# Side-chain replacements in a minibinder against GreA

Target, the bacterial transcription elongation factor GreA: MRIPMRKAEKLRIEENEPDYNITQSGLVRMQNELENLKKNVRPRAIEDVRTTLEMGDLSENAGYQEAKARLRRINTRILTLDDRIKKALVIEEGSGKSGKIRLGSTVTISANNKKITYQIVGPQEANPSRGRISHVSPLGSELLGKQAGDRAIVKAGGKEVEYEILEVE

Starting design, an 85-residue helical minibinder: SHRLRRYLRKNYRPKFEEFMLAFAPYHILETPEYKKIFDETFEEFMDKVEEVLEDEEDEEIIEAIKEEYLQKLYKKVGKLMKKHQ

Co-folded model of the target and the binder:
């Protein structure tokens, strides 16, 4: 049986569009980064452009060109953060009363006698080193809709890892 | 050292792979661009470990270097994900 083209196409479109879902803490982090970029980082980058400009032949000054490139990247980051903050869709943290894993849930899982705790979040704030995993990743998507006592099987690179779901918050 | 690189591929490459299975969607993970970014970043990780430790195995130091290169991988793949939007 085939999946209808519209469903498969819709799934791809949804995965390719910017995901503005974010936790409240994620929104605060973006706001703090934007403030720091505007108050501290950009002014220093502007001064670095001016300082390197004073060093002579501008067309061959690698320091000047690098300072300009950095300022451009900073300005681009500011514009991106501003857009994402304006369009943010704040997600409710936790699983609610159902105990089933959803976007915003915190999940404790076990594999190979190792426990790890993750919050399921949108891609923009996902960072597994910080305990946040994307709901569209193989692990995150497999966990959605499951509950404590369930198992999740994630396949990658010819390997299969089985996780036991210990707690859902 | 050839022995150290083999150890890193066996014991650390899976850690990088598991990190990405928690971060990026399948349609990114299946691209040739992703595979190139992953392989190059992991190669750089091994090069850095060899530079810092030479012939000494120090798991605490290797773990610190791993965290640095996971962040590099995270940033590069994050950019790739935005390109495919």
């Amino acid at each position: 049986m085939r999946i209808p083209m519209r469903k498969a196409e819709k799934l791809r479109i949804e995965e390719n569009e910017p995901d503005y879902n974010i936790t409240q803490s994620g929104l605060v982090r973006m706001q703090n980064e934007l403030e720091n970029l505007k108050k501290n980082v950009r002014p220093r980058a502007i001064e670095d452009v001016r300082t390197t400009l004073e060093m002579g032949d501008l067309s061959e000054n690698a320091g000047y060109q690098e300072a300009k490139a950095r300022l451009r990247r900073i300005n681009t980051r500011i514009l991106t953060l501003d857009d994402r903050i304006k369009k943010a869709l704040v997600i409710e943290e936790g699983s609610g009363k159902s105990g089933k894993i959803r976007l915003g849930s915190t999940v404790t899982i076990s594999a190979n006698n190792k426990k790890i705790t993750y919050q399921i979040v949108g891609p923009q704030e996902a960072n597994p080193s910080r305990g946040r995993i994307s709901h569209v990743s193989p692990l995150g998507s497999e966990l959605l809709g499951k509950q404590a006592g369930d198992r999740a099987i994630v396949k990658a690179g010819g390997k299969e890892v089985e996780y036991e779901i210990l707690e859902v918050e | 050292s050839h022995r150290l690189r083999r150890y890193l591929r066996k014991n650390y490459r899976p850690k990088f792979e598991e990190f990405m299975l928690a971060f990026a969607p399948y349609h990114i993970l299946e691209t040739p661009e992703y595979k190139k970014i992953f392989d190059e970043t992991f190669e750089e990780f091994m090069d850095k470990v060899e530079e810092v430790l030479e012939d000494e195995e120090d798991e605490e130091i290797i773990e610190a270097i791993k965290e640095e290169y996971l962040q590099k991988l995270y940033k590069k793949v994050g950019k790739l994900m935005k390109k495919h939007q």

The site centred on target residues 126–139 and 154–156. In the starting design, the end of binder helix 1 (F19, L21, A22, F23) lay against this surface, flanked by the P25 loop, helix 2 and helix 4. All structures and binding effects described here came from computation, not experiment. Each step modified the best design so far, termed the template.

## Step 1: L21A/E67I/Q71M

With L21A/E67I/Q71M, predicted binding deteriorated sharply, and no reliable complex emerged. L21 had packed against target P138, V154 and A156, while E67 and Q71 on helix 4 had hydrogen-bonded to target S129. Isoleucine and methionine cannot replace those bonds, a possible cause that could not be separated from the shortening of L21.

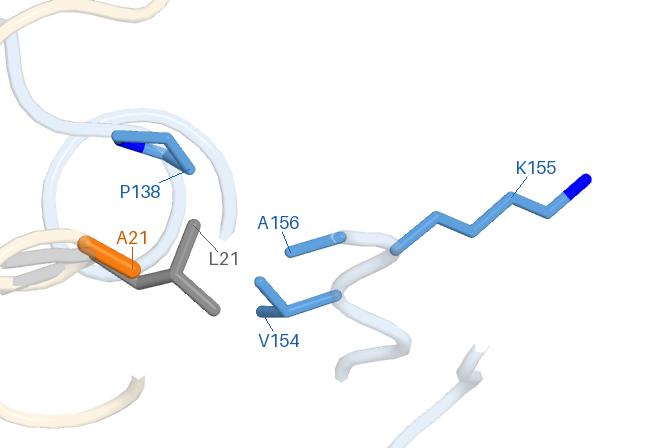
L21A overlaid on the template pose near target P138, V154 and A156, with the old side chain gray, the new one orange and target residues blue. In every panel, a dashed line is a polar contact in that particular model; only those that persist from model to model count as bonds in the text.

## Step 2: Y26K/K82H/Q85Y

With Y26K/K82H/Q85Y, the binder was expected to bind about as tightly as the template, which was retained. On helix 2, K26 gave up the tyrosine's packing on target P138 and its hydrogen bond to the target K155 backbone. On helix 4, H82 replaced a lysine close to the like charges of target R77 and R84, bonding to R84 and packing on T80. Y85 kept the terminal contact with target P18. Gains and losses may have cancelled.

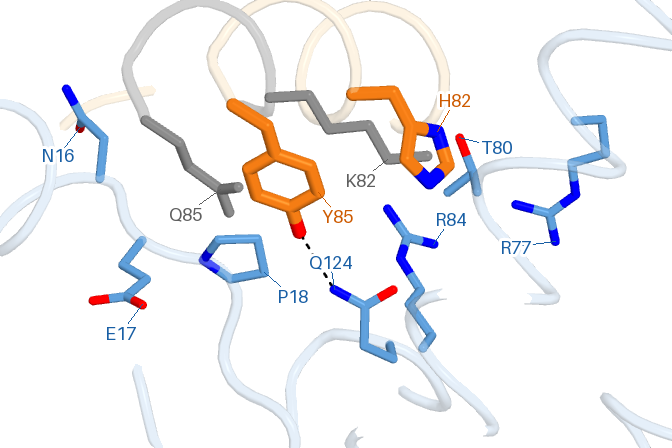
Q85Y and K82H with target P18, R77, T80 and R84.

## Step 3: R13K/Y26S

R13K/Y26S was a large predicted regression, with no dependable pose. Serine was probably too short to reach target P138 and K155 as Y26 had, although step 2 had tolerated losing those contacts. R13, on helix 1, had no stable target contact, so the cause remained unclear.

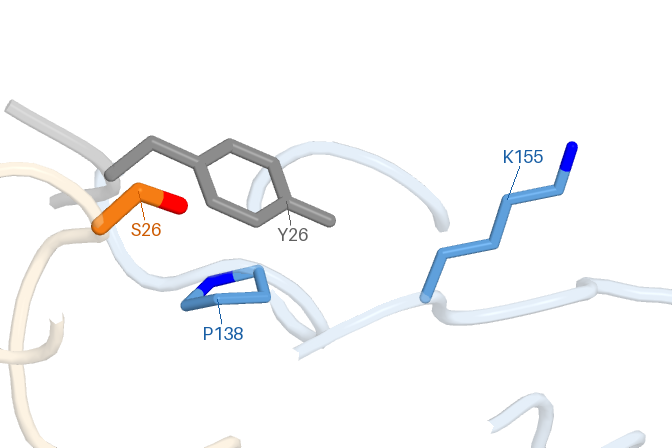
Y26S with target P138 and K155.

## Step 4: L21A/K36E

Predicted affinity improved with L21A/K36E, which became the template. A21 lost contact with target V154 but still packed on P138 and A156 and kept the backbone hydrogen bonds to S137 and L139. Binder E17 and E18 gained contacts with target G157 and V161, respectively, perhaps because the smaller side chain let helix 1 settle closer. Position 36, on helix 3, stayed off the interface, though its charge reversal may have contributed. L21A alone was therefore unlikely to explain step 1.

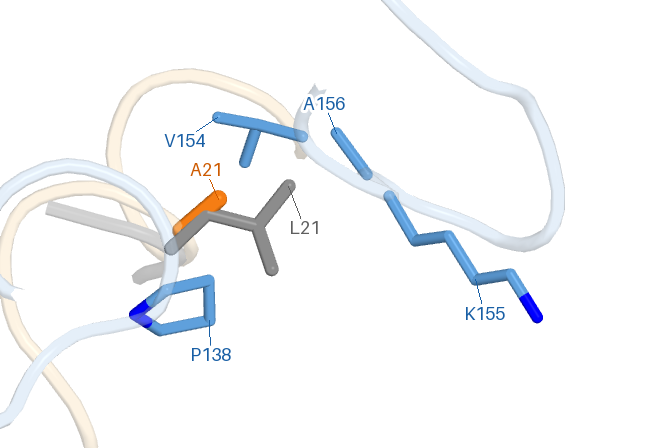
L21A with target P138, V154, K155 and A156.

## Step 5: A22L/Q71I

Modelled binding by the A22L/Q71I variant trailed the template's by far, and no convincing complex formed. A22 had nestled against target P128, I133 and L139, its backbone bonded to S134 and S137. Leucine probably crowded this recess. Q71 had only grazed target N127, but its replacement could not be ruled out as a cause.

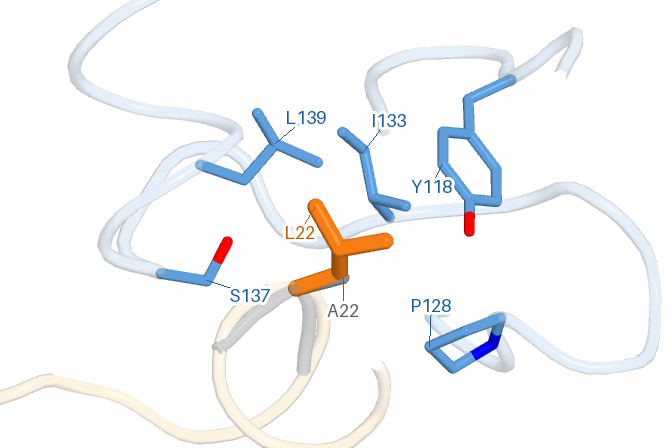
A22L overlaid on the template pose among target P128, I133, S137 and L139.

## Step 6: F19D/P25I

For F19D/P25I, predicted binding fell steeply and the pose became uncertain. The F19 ring had rested on target P128 and S129, where a small, charged aspartate offers little nonpolar surface. P25 had lightly touched target residues 136–138, and its rigidity may have shaped the loop after helix 1.

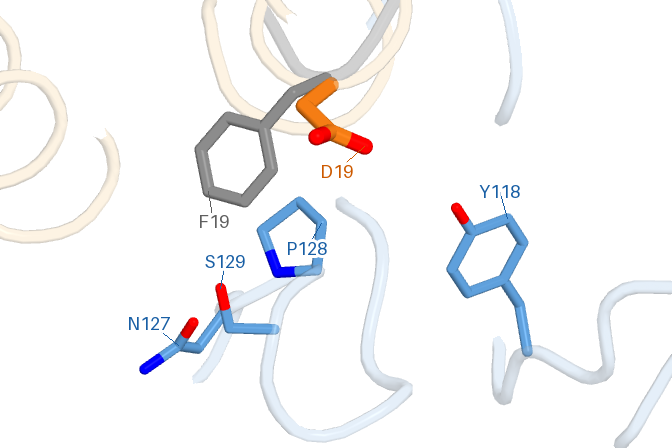
F19D overlaid on the template pose beside target P128 and S129.

## Step 7: E17P/F19Y

With E17P/F19Y, the binder was expected to bind far less tightly, and it could not be placed reliably. Binder E17 had packed on target A156 and G157; proline, lacking an amide hydrogen, may have distorted helix 1. Tyrosine preserved the ring at position 19 but added a hydroxyl that the surface at target P128 might not accommodate.

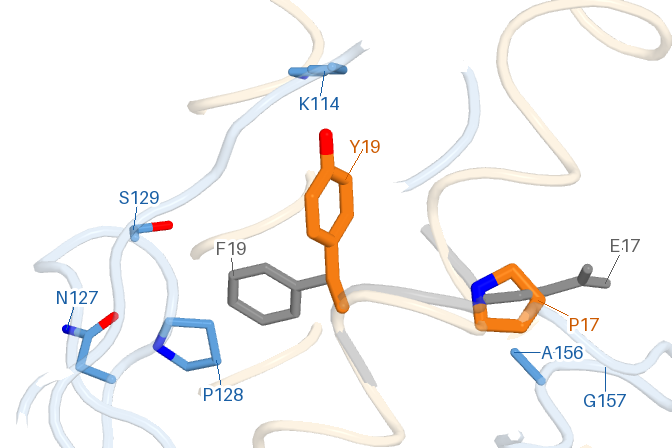
F19Y and E17P overlaid on the template pose near target P128, S129, A156 and G157.

## Step 8: F23E/A24V/Y74W

F23E/A24V/Y74W marked a severe computed regression, without a credible pose. Glutamate put a charge where F23 had covered target A126 and P128. Valine added bulk to the loop skimming target S137 and P138. On helix 4, tryptophan removed the hydroxyl of Y74, which had bonded to the target A126 backbone and packed on N127. Any of these could have been responsible.

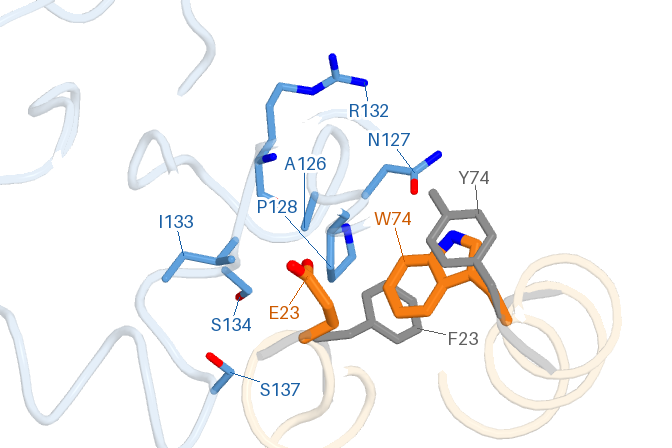
F23E and Y74W overlaid on the template pose near target A126, N127 and P128.

## Step 9: E17Q/E18K/A21N

Predicted affinity was heavily compromised by E17Q/E18K/A21N. The binder adopted another pose, in which all three positions lost their contacts with the target's A156, G157, V161 and 137–139 segment. Polar asparagine may have suited the nonpolar patch at position 21 poorly, while the other replacements made helix 1 more positive.

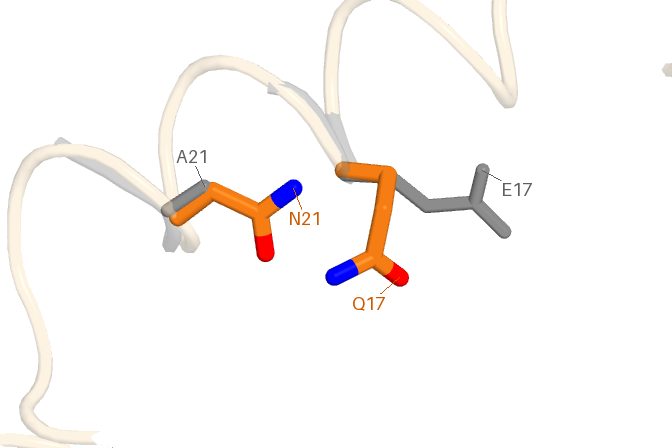
A21N and E17Q, with the earlier binder overlaid on the new pose and no target residue near enough to draw.

## Step 10: A21Y/F23S

Modelled binding by A21Y/F23S fell far short of the template's, yielding no trustworthy complex. Tyrosine may have overfilled the space by target P138 and A156, which had accepted leucine and alanine. Serine removed the ring that had lain on target A126 and P128.

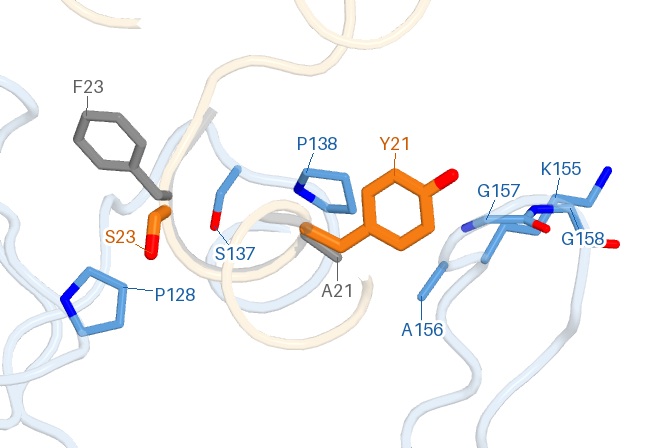
A21Y and F23S overlaid on the template pose near target P128, P138 and A156.

## Step 11: E17D/Y26S

With E17D/Y26S, predicted binding improved, and both replacements were carried forward. D17 kept the packing on target A156 and G157 with a shorter acidic side chain, whereas S26 only brushed target P138, where tyrosine had packed. These contacts did not explain the gain. The contrast with step 3 suggested that R13K, or the earlier background, had mattered there.

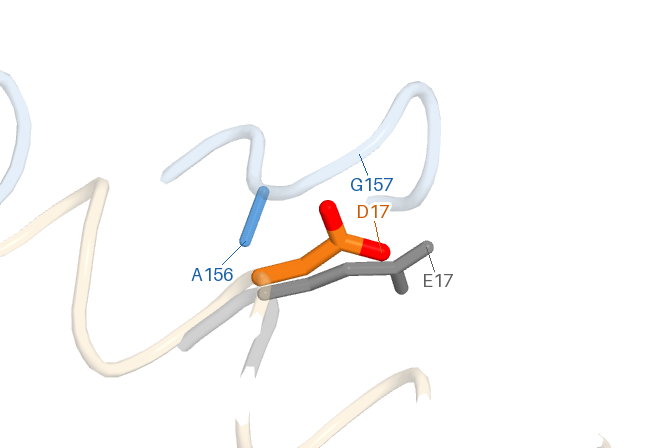
E17D with target A156 and G157.

## Step 12: E18K/F19D/P25D

The E18K/F19D/P25D variant was expected to bind much more weakly and had no well-defined pose. It reversed the charge of E18, which had packed on target V161, and put carboxylates where F19 had met target P128 and S129 and P25 had met target V136. Burying charge against these largely nonpolar surfaces was probably costly.

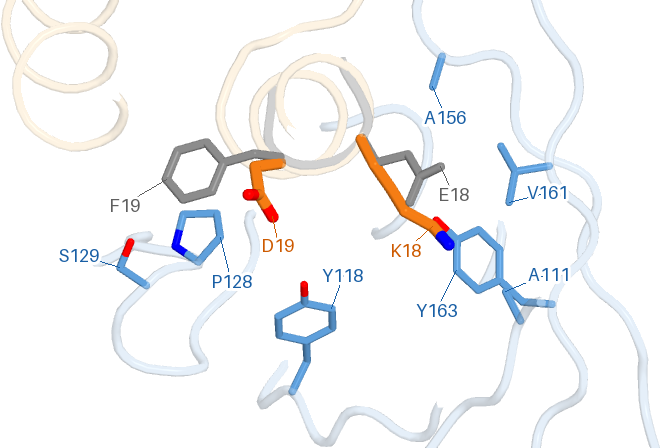
E18K and F19D overlaid on the template pose near target P128, S129 and V161.

## Step 13: D17E/E54G

D17E/E54G was a predicted regression. Glutamate touched the same target residues as aspartate, A156 and G157, and loop position 54 made no lasting contact in either form. Together with step 11, this was consistent with a preference for the shorter acid, although glycine might also have loosened the binder.

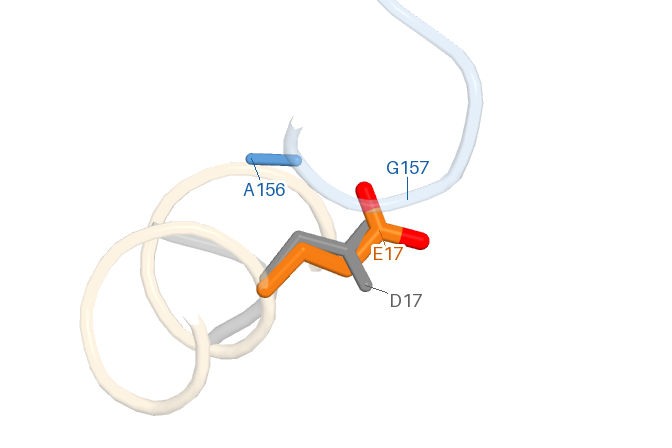
D17E with target A156 and G157.

## Step 14: R13Y/E30N

Computed affinity dropped greatly with R13Y/E30N, and no reliable pose remained. Neither R13 on helix 1 nor E30 on helix 2 had engaged the target steadily, so contacts offered no explanation. As in step 3, replacing R13 may have disturbed the binder's own structure.

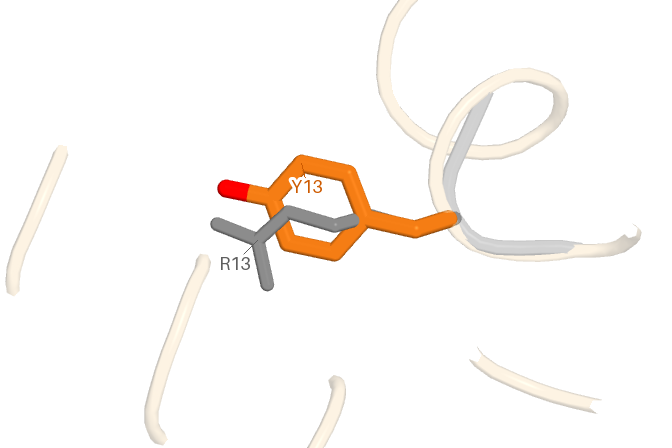
R13Y overlaid on the template pose, with no target residue near enough to draw.

## Step 15: M46L/Y74K/K82E

Predicted binding by M46L/Y74K/K82E surpassed that of the template, which it replaced. K74 lost the hydrogen bond to target A126 but still packed on N127. Elsewhere on helix 4, E67 gained a hydrogen bond to target S129, and Q71 one to target N127. E82 only grazed target R77 and R84, but plausibly relieved the repulsion between the former lysine and R77. L46, on helix 3, stayed off the interface. The individual contributions were not resolved.

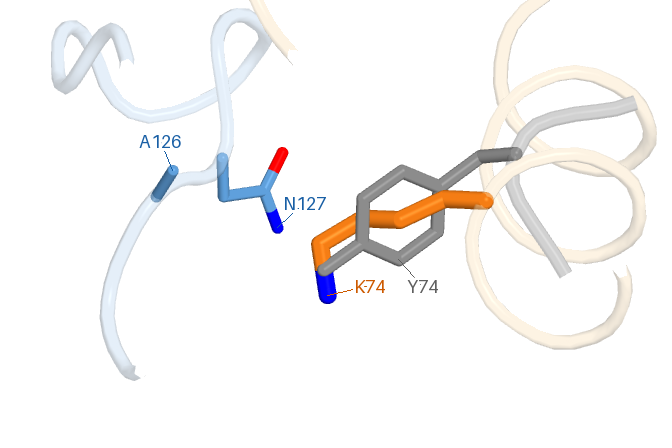
Y74K with target A126 and N127.

## Step 16: D17N/F19E/A22L

With D17N/F19E/A22L, predicted binding deteriorated markedly, and the template was kept. The pose changed, and all three positions lost their target contacts, including the backbone bonds of residue 22 to target S134 and S137. Charge at 19 and bulk at 22 echoed steps 6 and 5 and seemed likelier causes than neutralizing D17.

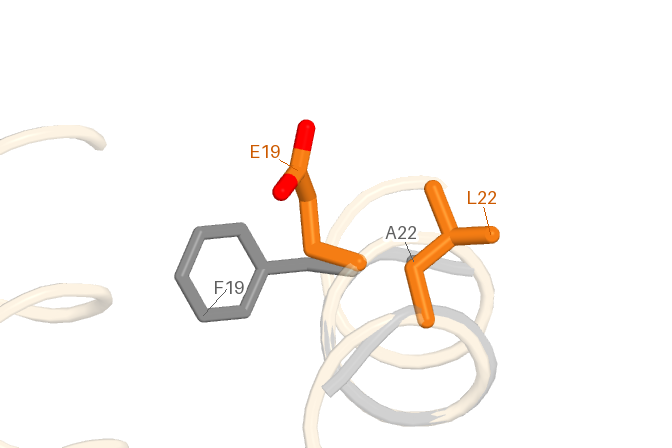
A22L and F19E, with the earlier binder overlaid on the new pose and no target residue near enough to draw.

## The resulting design and what the site favored

The best design came from step 15 and carried E17D/L21A/Y26S/K36E/M46L/Y74K/K82E. It had a confidently modelled interface and was predicted to bind far better than the starting design.

Final sequence: SHRLRRYLRKNYRPKFDEFMAAFAPSHILETPEYKEIFDETFEEFLDKVEEVLEDEEDEEIIEAIKEEYLQKLKKKVGKLMEKHQ

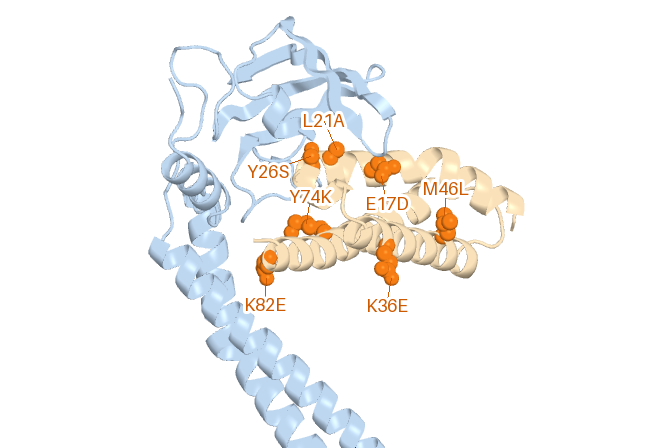
The final complex, with the target pale blue, the binder pale orange and side chains differing from the start as orange spheres.

Because replacements were always combined, the preferences at single positions remained inferences. The predictions favored a close-fitting end of helix 1, with alanines at binder positions 21 and 22 whose backbones bonded to target S134, S137 and L139. Phenylalanines at 19 and 23 flanked target P128, while binder P25 and L29 supplied nonpolar contact with target V136 and P138. At the rim, the models favored acids at binder 17 (preferably aspartate) and 18, hydrogen-bonding side chains at 67 and 71 facing target N127 and S129, and possibly no positive charge at 82 near the target arginines. Binder positions 26 and 74 did not need aromatic rings.

The predictions disfavored variants with bulk at binder position 22, asparagine or tyrosine at 21, proline at 17, lysine at 18, a nonpolar side chain at 71, or any tested replacement of F19, F23, P25 or the non-contacting R13.